The target was a YycH-like domain-containing regulatory protein from Enterococcus faecalis, possibly a single domain of the full protein. Its binding site was an extended surface of beta strands, flanked by loops and a helical segment, that offered both backbone hydrogen bonds and hydrophobic patches.

Target sequence: MNSQNNVLYGDEYEFMSNFSTLEGNSLEIEASQSYEGIPFHDDTAEINFIVEKDEGVYKLTKYTQTHLTNIEHLREKMDLYSEEEAIQTLYVNNKIPSSSKILWRQLAYSCIVKVREKNVYVPIWYVAIETSDKSVQIESVNAFSNTIVTNNVVPKVEDN

The starting design was an 84-residue minibinder: QSRRRRLDENGDLQVLIAENETTEFWFNYDKLVIKKRRVFPDGSHTPDEEIFLFPFGLVELDENASKEEIDRALEEFLKRVQGQ

None of these binders was made or assayed, so all structures and outcomes are computed rather than measured. Each mutant was compared with the parent sequence, meaning the best design up to that point.

## Mutant 1: W26A

W26A was predicted to weaken binding severely. Trp26, on the binder's first strand, had packed against the target's Lys62, whereas the alanine mutant had no reliable docked position. A broad indole ring can shelter the aliphatic part of a lysine, and a methyl group probably left too little to do so. The edit was dropped.

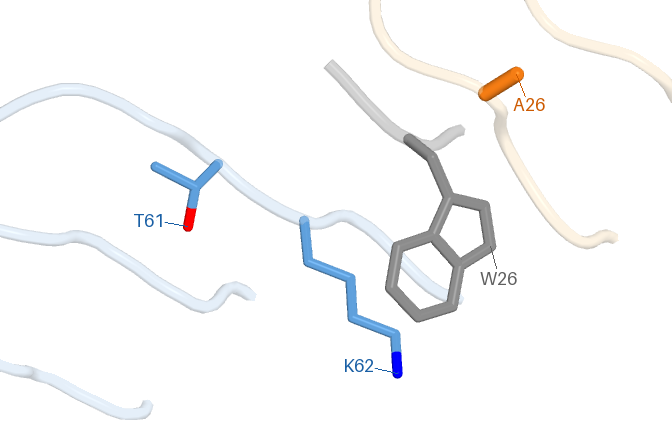
W26A near the target's Thr61 and Lys62, with the old side chain gray, the new one orange and target residues blue. In every panel, a dashed line is a polar contact in that particular model; the text goes by what most predictions agree on, which may be fewer bonds.

## Mutant 2: E19S and N20Q

Together, E19S and N20Q were expected to hurt greatly. In the same strand, Glu19 had paired its backbone with the target's Thr69 and rested against Lys118. Binder Asn20 had hydrogen-bonded to the target's Thr44 backbone and packed on Thr66 and Leu68. The mutant could not be placed with confidence. Serine may have been too short, or glutamine too long, but their effects could not be separated here. Neither was kept.

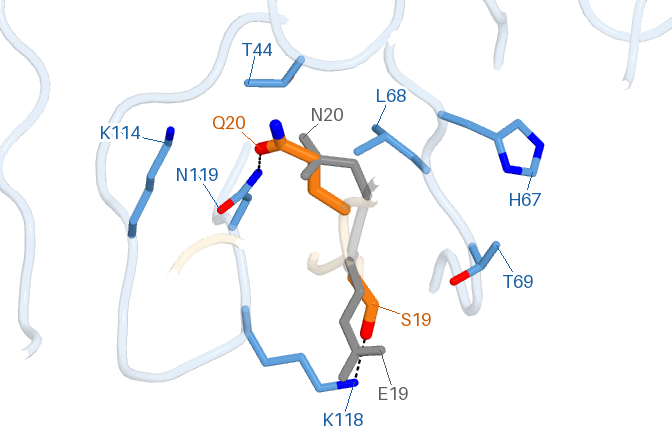
E19S and N20Q beside target residues including Thr44, Leu68, Thr69 and Lys118.

## Mutant 3: L61K and E63F

With L61K and E63F, the modelled interface deteriorated sharply. Leu61, on the binder's fourth strand, had made a backbone hydrogen bond with the target's Tyr58. In the following loop, Glu63 had formed a salt bridge with the target's Lys53 and a backbone bond with Gly56. Neither replacement kept a steady contact, and the binder shifted. Removing an acid while adding a base plausibly suited this lysine-bearing region poorly. Both edits were discarded.

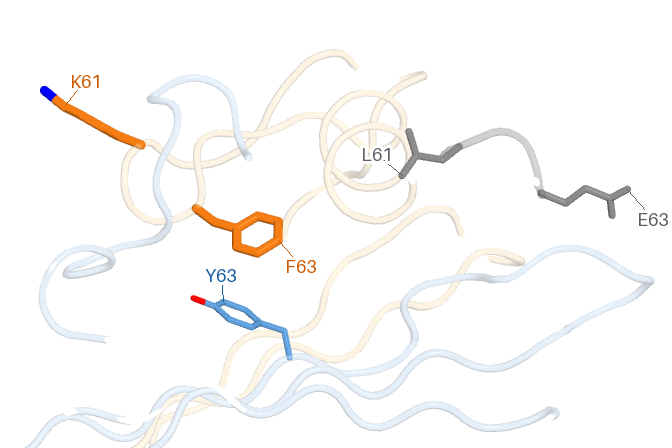
L61K and E63F with the target's Tyr63, the old binder laid onto the new pose.

## Mutant 4: Y29W

Y29W was predicted to impair binding. Like the tyrosine in this binder loop, tryptophan packed against the target's Lys59 and hydrogen-bonded to the Leu60 backbone. Elsewhere, binder Val59 lost its backbone bond to that leucine, and binder Pro41 left the target's Lys114 and Glu117. The larger ring may have disturbed nearby strand pairing, although its own contacts did not explain the result. Tyr29 stayed.

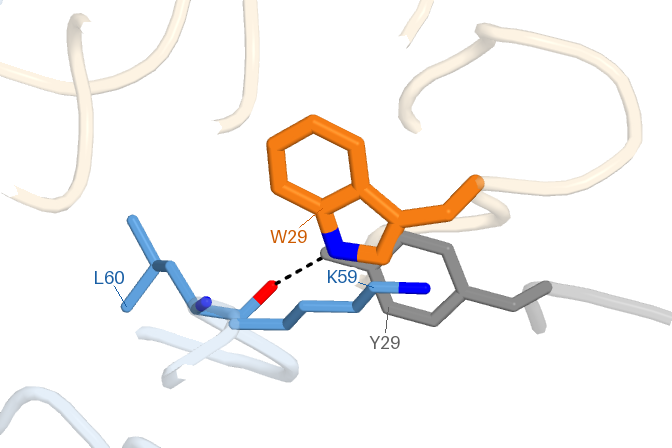
Y29W beside the target's Lys59 and Leu60.

## Mutant 5: L7M and E75Y

The pair L7M and E75Y was expected to reduce affinity substantially. Leu7, in a binder loop, had touched the target's Ile38, while Glu75, on the binder's helix, had lain against the target's Asn6. No dependable complex emerged for the mutant, so it was unclear whether the flexible methionine, the bulky tyrosine or both were responsible. The parent sequence was unchanged.

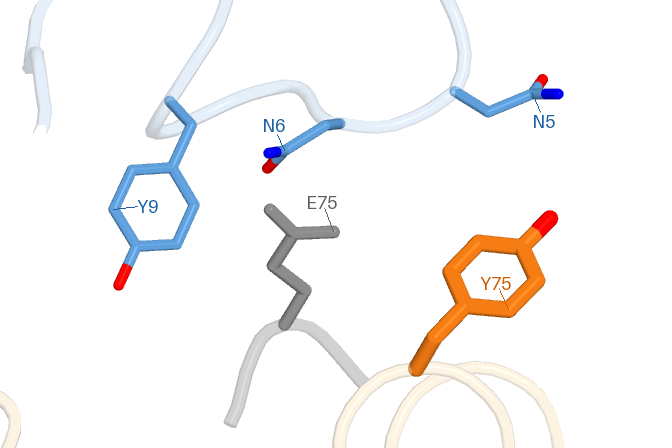
E75Y near the target's Asn5, Asn6 and Tyr9, with the mutant laid onto the earlier design's pose.

## Mutant 6: L61W

L61W was predicted to strengthen binding. Leucine had contributed only its backbone bond with the target's Tyr58. Tryptophan preserved that bond and also packed against the target's Val51, Tyr58, Lys59 and Leu60, suggesting that the ring covered a largely hydrophobic patch that leucine had left unused.

Binder Phe27 also gained contact with the target's Tyr63, and binder Asp71 with the target's Phe15. Binder Pro41 lost its contacts again, so these were apparently dispensable. This mutant became the parent sequence.

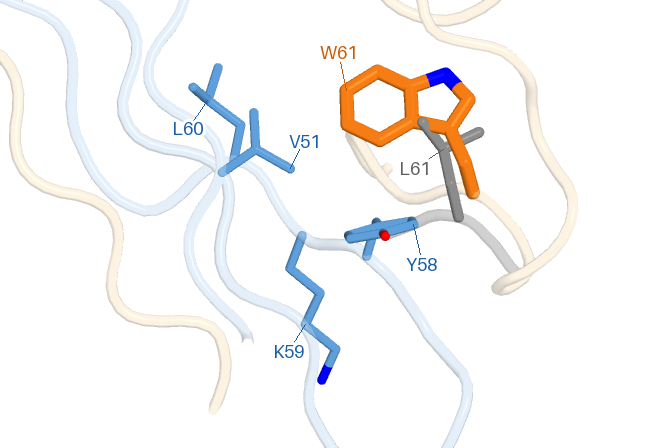
L61W among the target's Val51, Tyr58, Lys59 and Leu60.

## Mutant 7: L13M and E21N

Combining L13M with E21N was expected to hurt badly. Leu13, in a binder loop, had nestled among the target's Ile38, Leu80, Pro123 and Phe144 and made a backbone bond with Met78. Binder Glu21 had paired its backbone with the target's His67. The mutant's placement was uncertain. Methionine might have fitted the hydrophobic cluster less well, and asparagine tends to favor strands less, but neither edit was tried alone. Both were set aside.

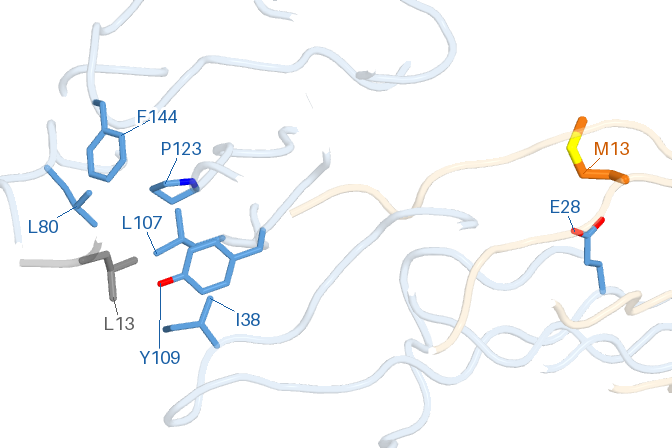
L13M near the target's Ile38, Leu80, Pro123 and Phe144, with the mutant laid onto the earlier design's pose.

## Mutant 8: E19S

On its own, E19S was predicted to impair binding severely. In this parent sequence, Glu19 had hydrogen-bonded to the target's Asn70 as well as pairing with Thr69. Serine gave no trustworthy binding arrangement, perhaps because it lacked glutamate's reach and charge. The edit was rejected, and it may also have been enough to account for the second mutant's result.

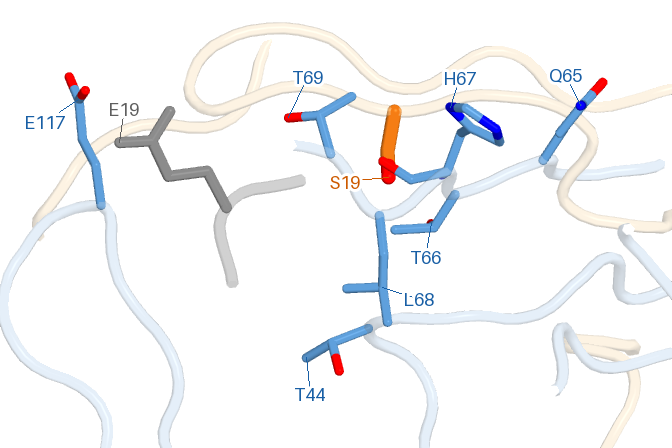
E19S near the target's His67, Thr69 and Glu117, with the mutant laid onto the earlier design's pose.

## Mutant 9: F25L

The modelled interface deteriorated markedly with F25L. Both residues at this binder strand position paired with the backbone of the target's Tyr63 and packed against it, so the local contacts did not explain the drop. However, binder Phe27 lost its hold on Tyr63, and binder Leu7 and Asp71 lost their target contacts. The flat ring of Phe25 may have supported neighboring packing better than leucine could, and it was retained.

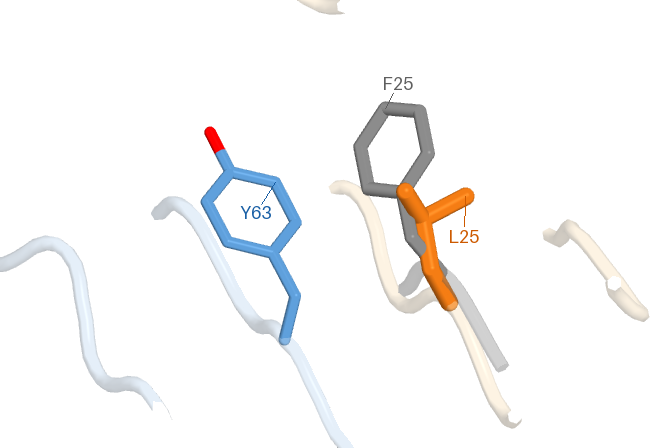
F25L beside the target's Tyr63.

## Mutant 10: E19Y

E19Y was expected to reduce affinity greatly. Where binder Glu19 had bonded with the target's Thr69 and Asn70, tyrosine left the whole docking arrangement in doubt. With both a small and a large hydroxyl-bearing residue faring poorly, size alone seemed an unlikely explanation. The position probably favored glutamate's carboxylate on a flexible arm, and Glu19 remained.

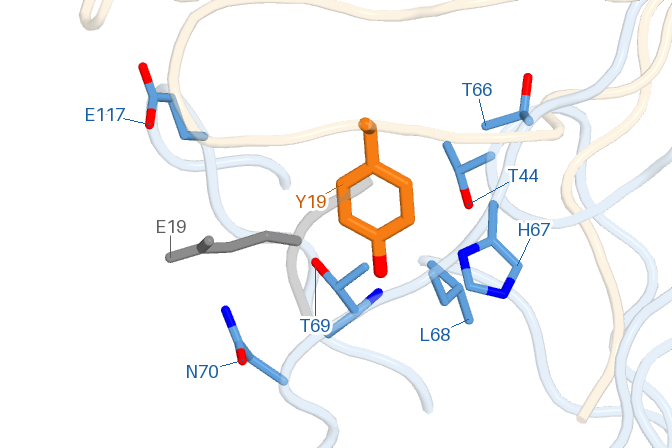
E19Y near the target's Thr69, Asn70 and Glu117, with the mutant laid onto the earlier design's pose.

## Mutant 11: E63H

E63H was predicted to weaken binding. Histidine kept the backbone bond with the target's Gly56, added another hydrogen bond to that residue's backbone, and packed on Lys53 and Tyr58. It gave up the salt bridge to Lys53, however, and contacts along the binder's helix were rearranged. The extra packing apparently did not repay the lost charge pair, a reading consistent with the earlier mutant carrying E63F. The edit was not adopted.

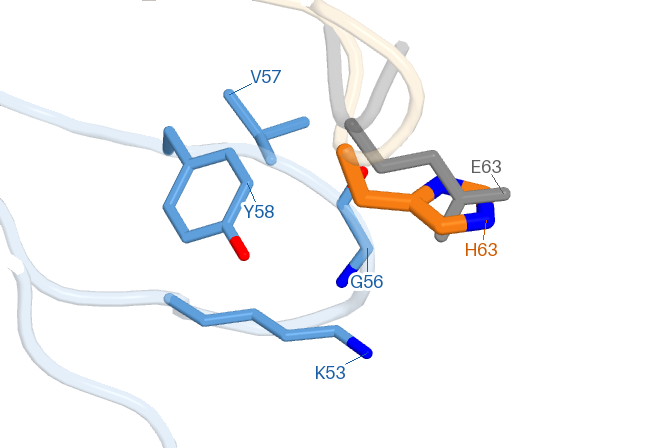
E63H beside the target's Lys53, Gly56, Val57 and Tyr58.

## Mutant 12: A18N

A18N was expected to hurt considerably. Ala18, in the binder's first strand, had tucked against the target's Leu68 and Ile71 while pairing its backbone with Asn119. Asparagine only grazed the target's Leu68, Thr69 and Glu117. The binder moved, and its Leu13 lost contact with the target's Ile38 and its backbone bond to Met78. A larger, polar side chain probably could not fit this snug hydrophobic spot, so alanine was kept.

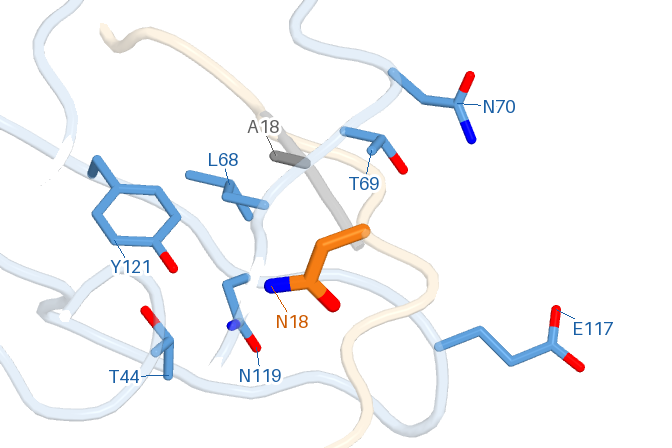
A18N near the target's Leu68, Thr69, Glu117 and Asn119.

## Mutant 13: T23Y and F25Y

T23Y with F25Y was predicted to impair binding heavily. These binder strand residues had paired with the target's Gln65 and Tyr63, respectively, and the mutant had no convincing bound structure. Alternate strand residues point the same way, so the new ring at 23 and the added hydroxyl at 25 may have crowded one face. Their separate effects were unknown, and neither was carried forward.

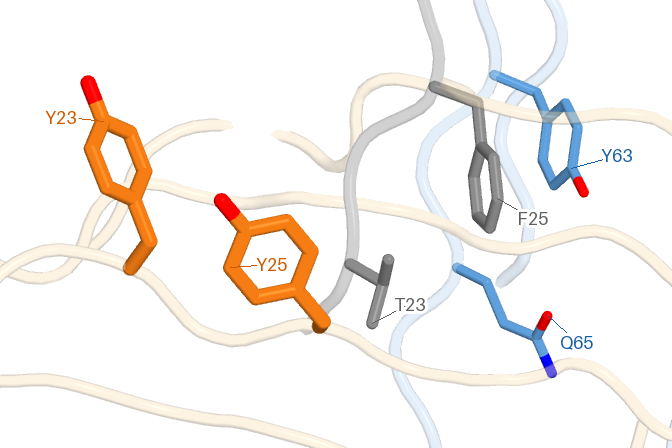
T23Y and F25Y near the target's Tyr63 and Gln65, with the mutant laid onto the earlier design's pose.

## Mutant 14: E75R and Q82E

E75R and Q82E, made together, were expected to enhance affinity. On the binder's helix, Glu75 had merely brushed the target's Phe15. Arginine packed against it and hydrogen-bonded to the backbones of the target's Gly10 and Tyr13, as suits a long side chain tipped with hydrogen-bond donors. Binder Glu82 kept glutamine's packing on the target's Tyr9 but exchanged a hydrogen bond to Gln65 for one to the Gly10 backbone.

Better anchoring of the helix seemingly outweighed losses elsewhere, including binder Leu13's contacts with the target's Met78 and Phe144. Neither edit could be credited alone, and both entered the parent sequence.

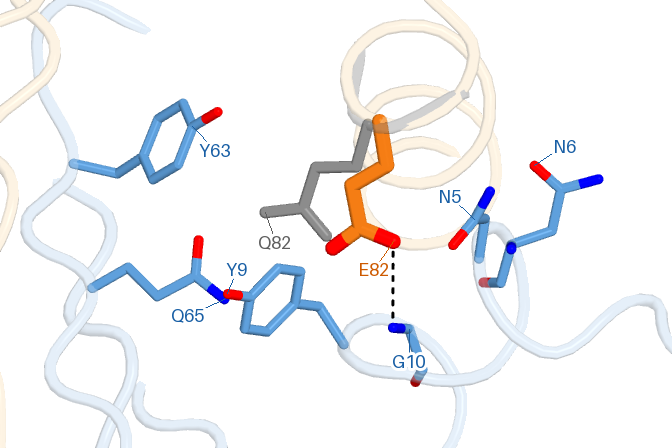
Q82E near the target's Tyr9, Gly10, Tyr63 and Gln65.

## Mutant 15: V15I

V15I was predicted to weaken binding drastically. Val15, just before the binder's first strand, had made a backbone bond with the target's Leu74 and packed against Leu74 and Phe144. Isoleucine held no stable contact, the binder shifted, and its Gln14 lost a hydrogen bond to the target's His73. Even one extra carbon may have been too much for this space. The edit was dropped.

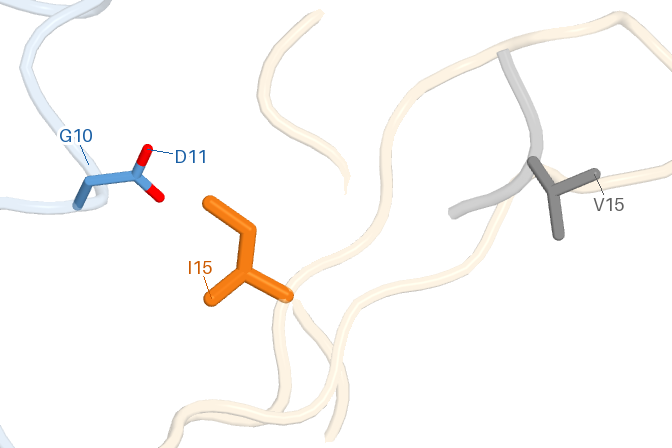
V15I with the target's Gly10 and Asp11, the old binder laid onto the new pose.

## The resulting design

The best design overall carried L61W, E75R and Q82E. It was predicted to bind better than the starting design, with a confidently modelled interface.

Final sequence: QSRRRRLDENGDLQVLIAENETTEFWFNYDKLVIKKRRVFPDGSHTPDEEIFLFPFGLVEWDENASKEEIDRALREFLKRVEGQ

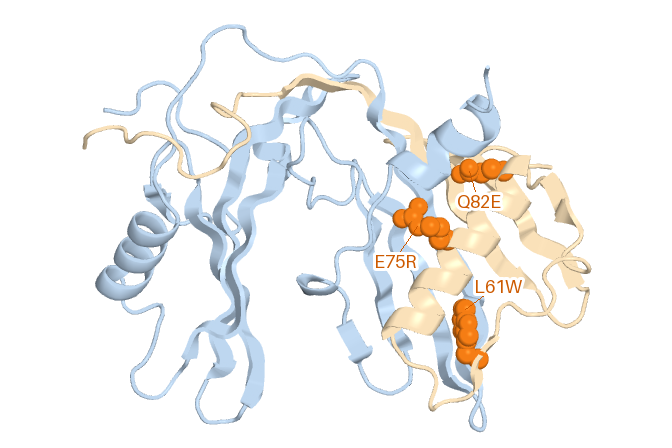
The final complex, with the target pale blue, the binder pale orange and the side chains that differ from the start as orange spheres.

## What this target wants from a binder

The predictions favored extensive backbone pairing, running from binder Val15 to Phe27 and continuing at Val59, Trp61 and Glu63. Along it, they favored compact hydrophobic residues at Val15 and Ala18, glutamate at 19, and the original aromatics Phe25, Trp26 and Tyr29. Binder Leu13, Leu16, Phe27, Leu74, Phe77 and Leu78 supplied further hydrophobic packing, though none was varied alone.

The predicted gains came from a large aromatic at binder position 61, over the target's Val51 and Tyr58, and from Arg75 and Glu82 together, reaching the target's backbone around Gly10. An acid at binder position 63, facing the target's Lys53, was also preferred.

The models argued against enlarging binder residues 15, 18 or 29, removing the rings at 25 or 26, and replacing the glutamates at 19 or 63. Added bulk was expected to help where it covered unused surface and left the backbone pairing intact.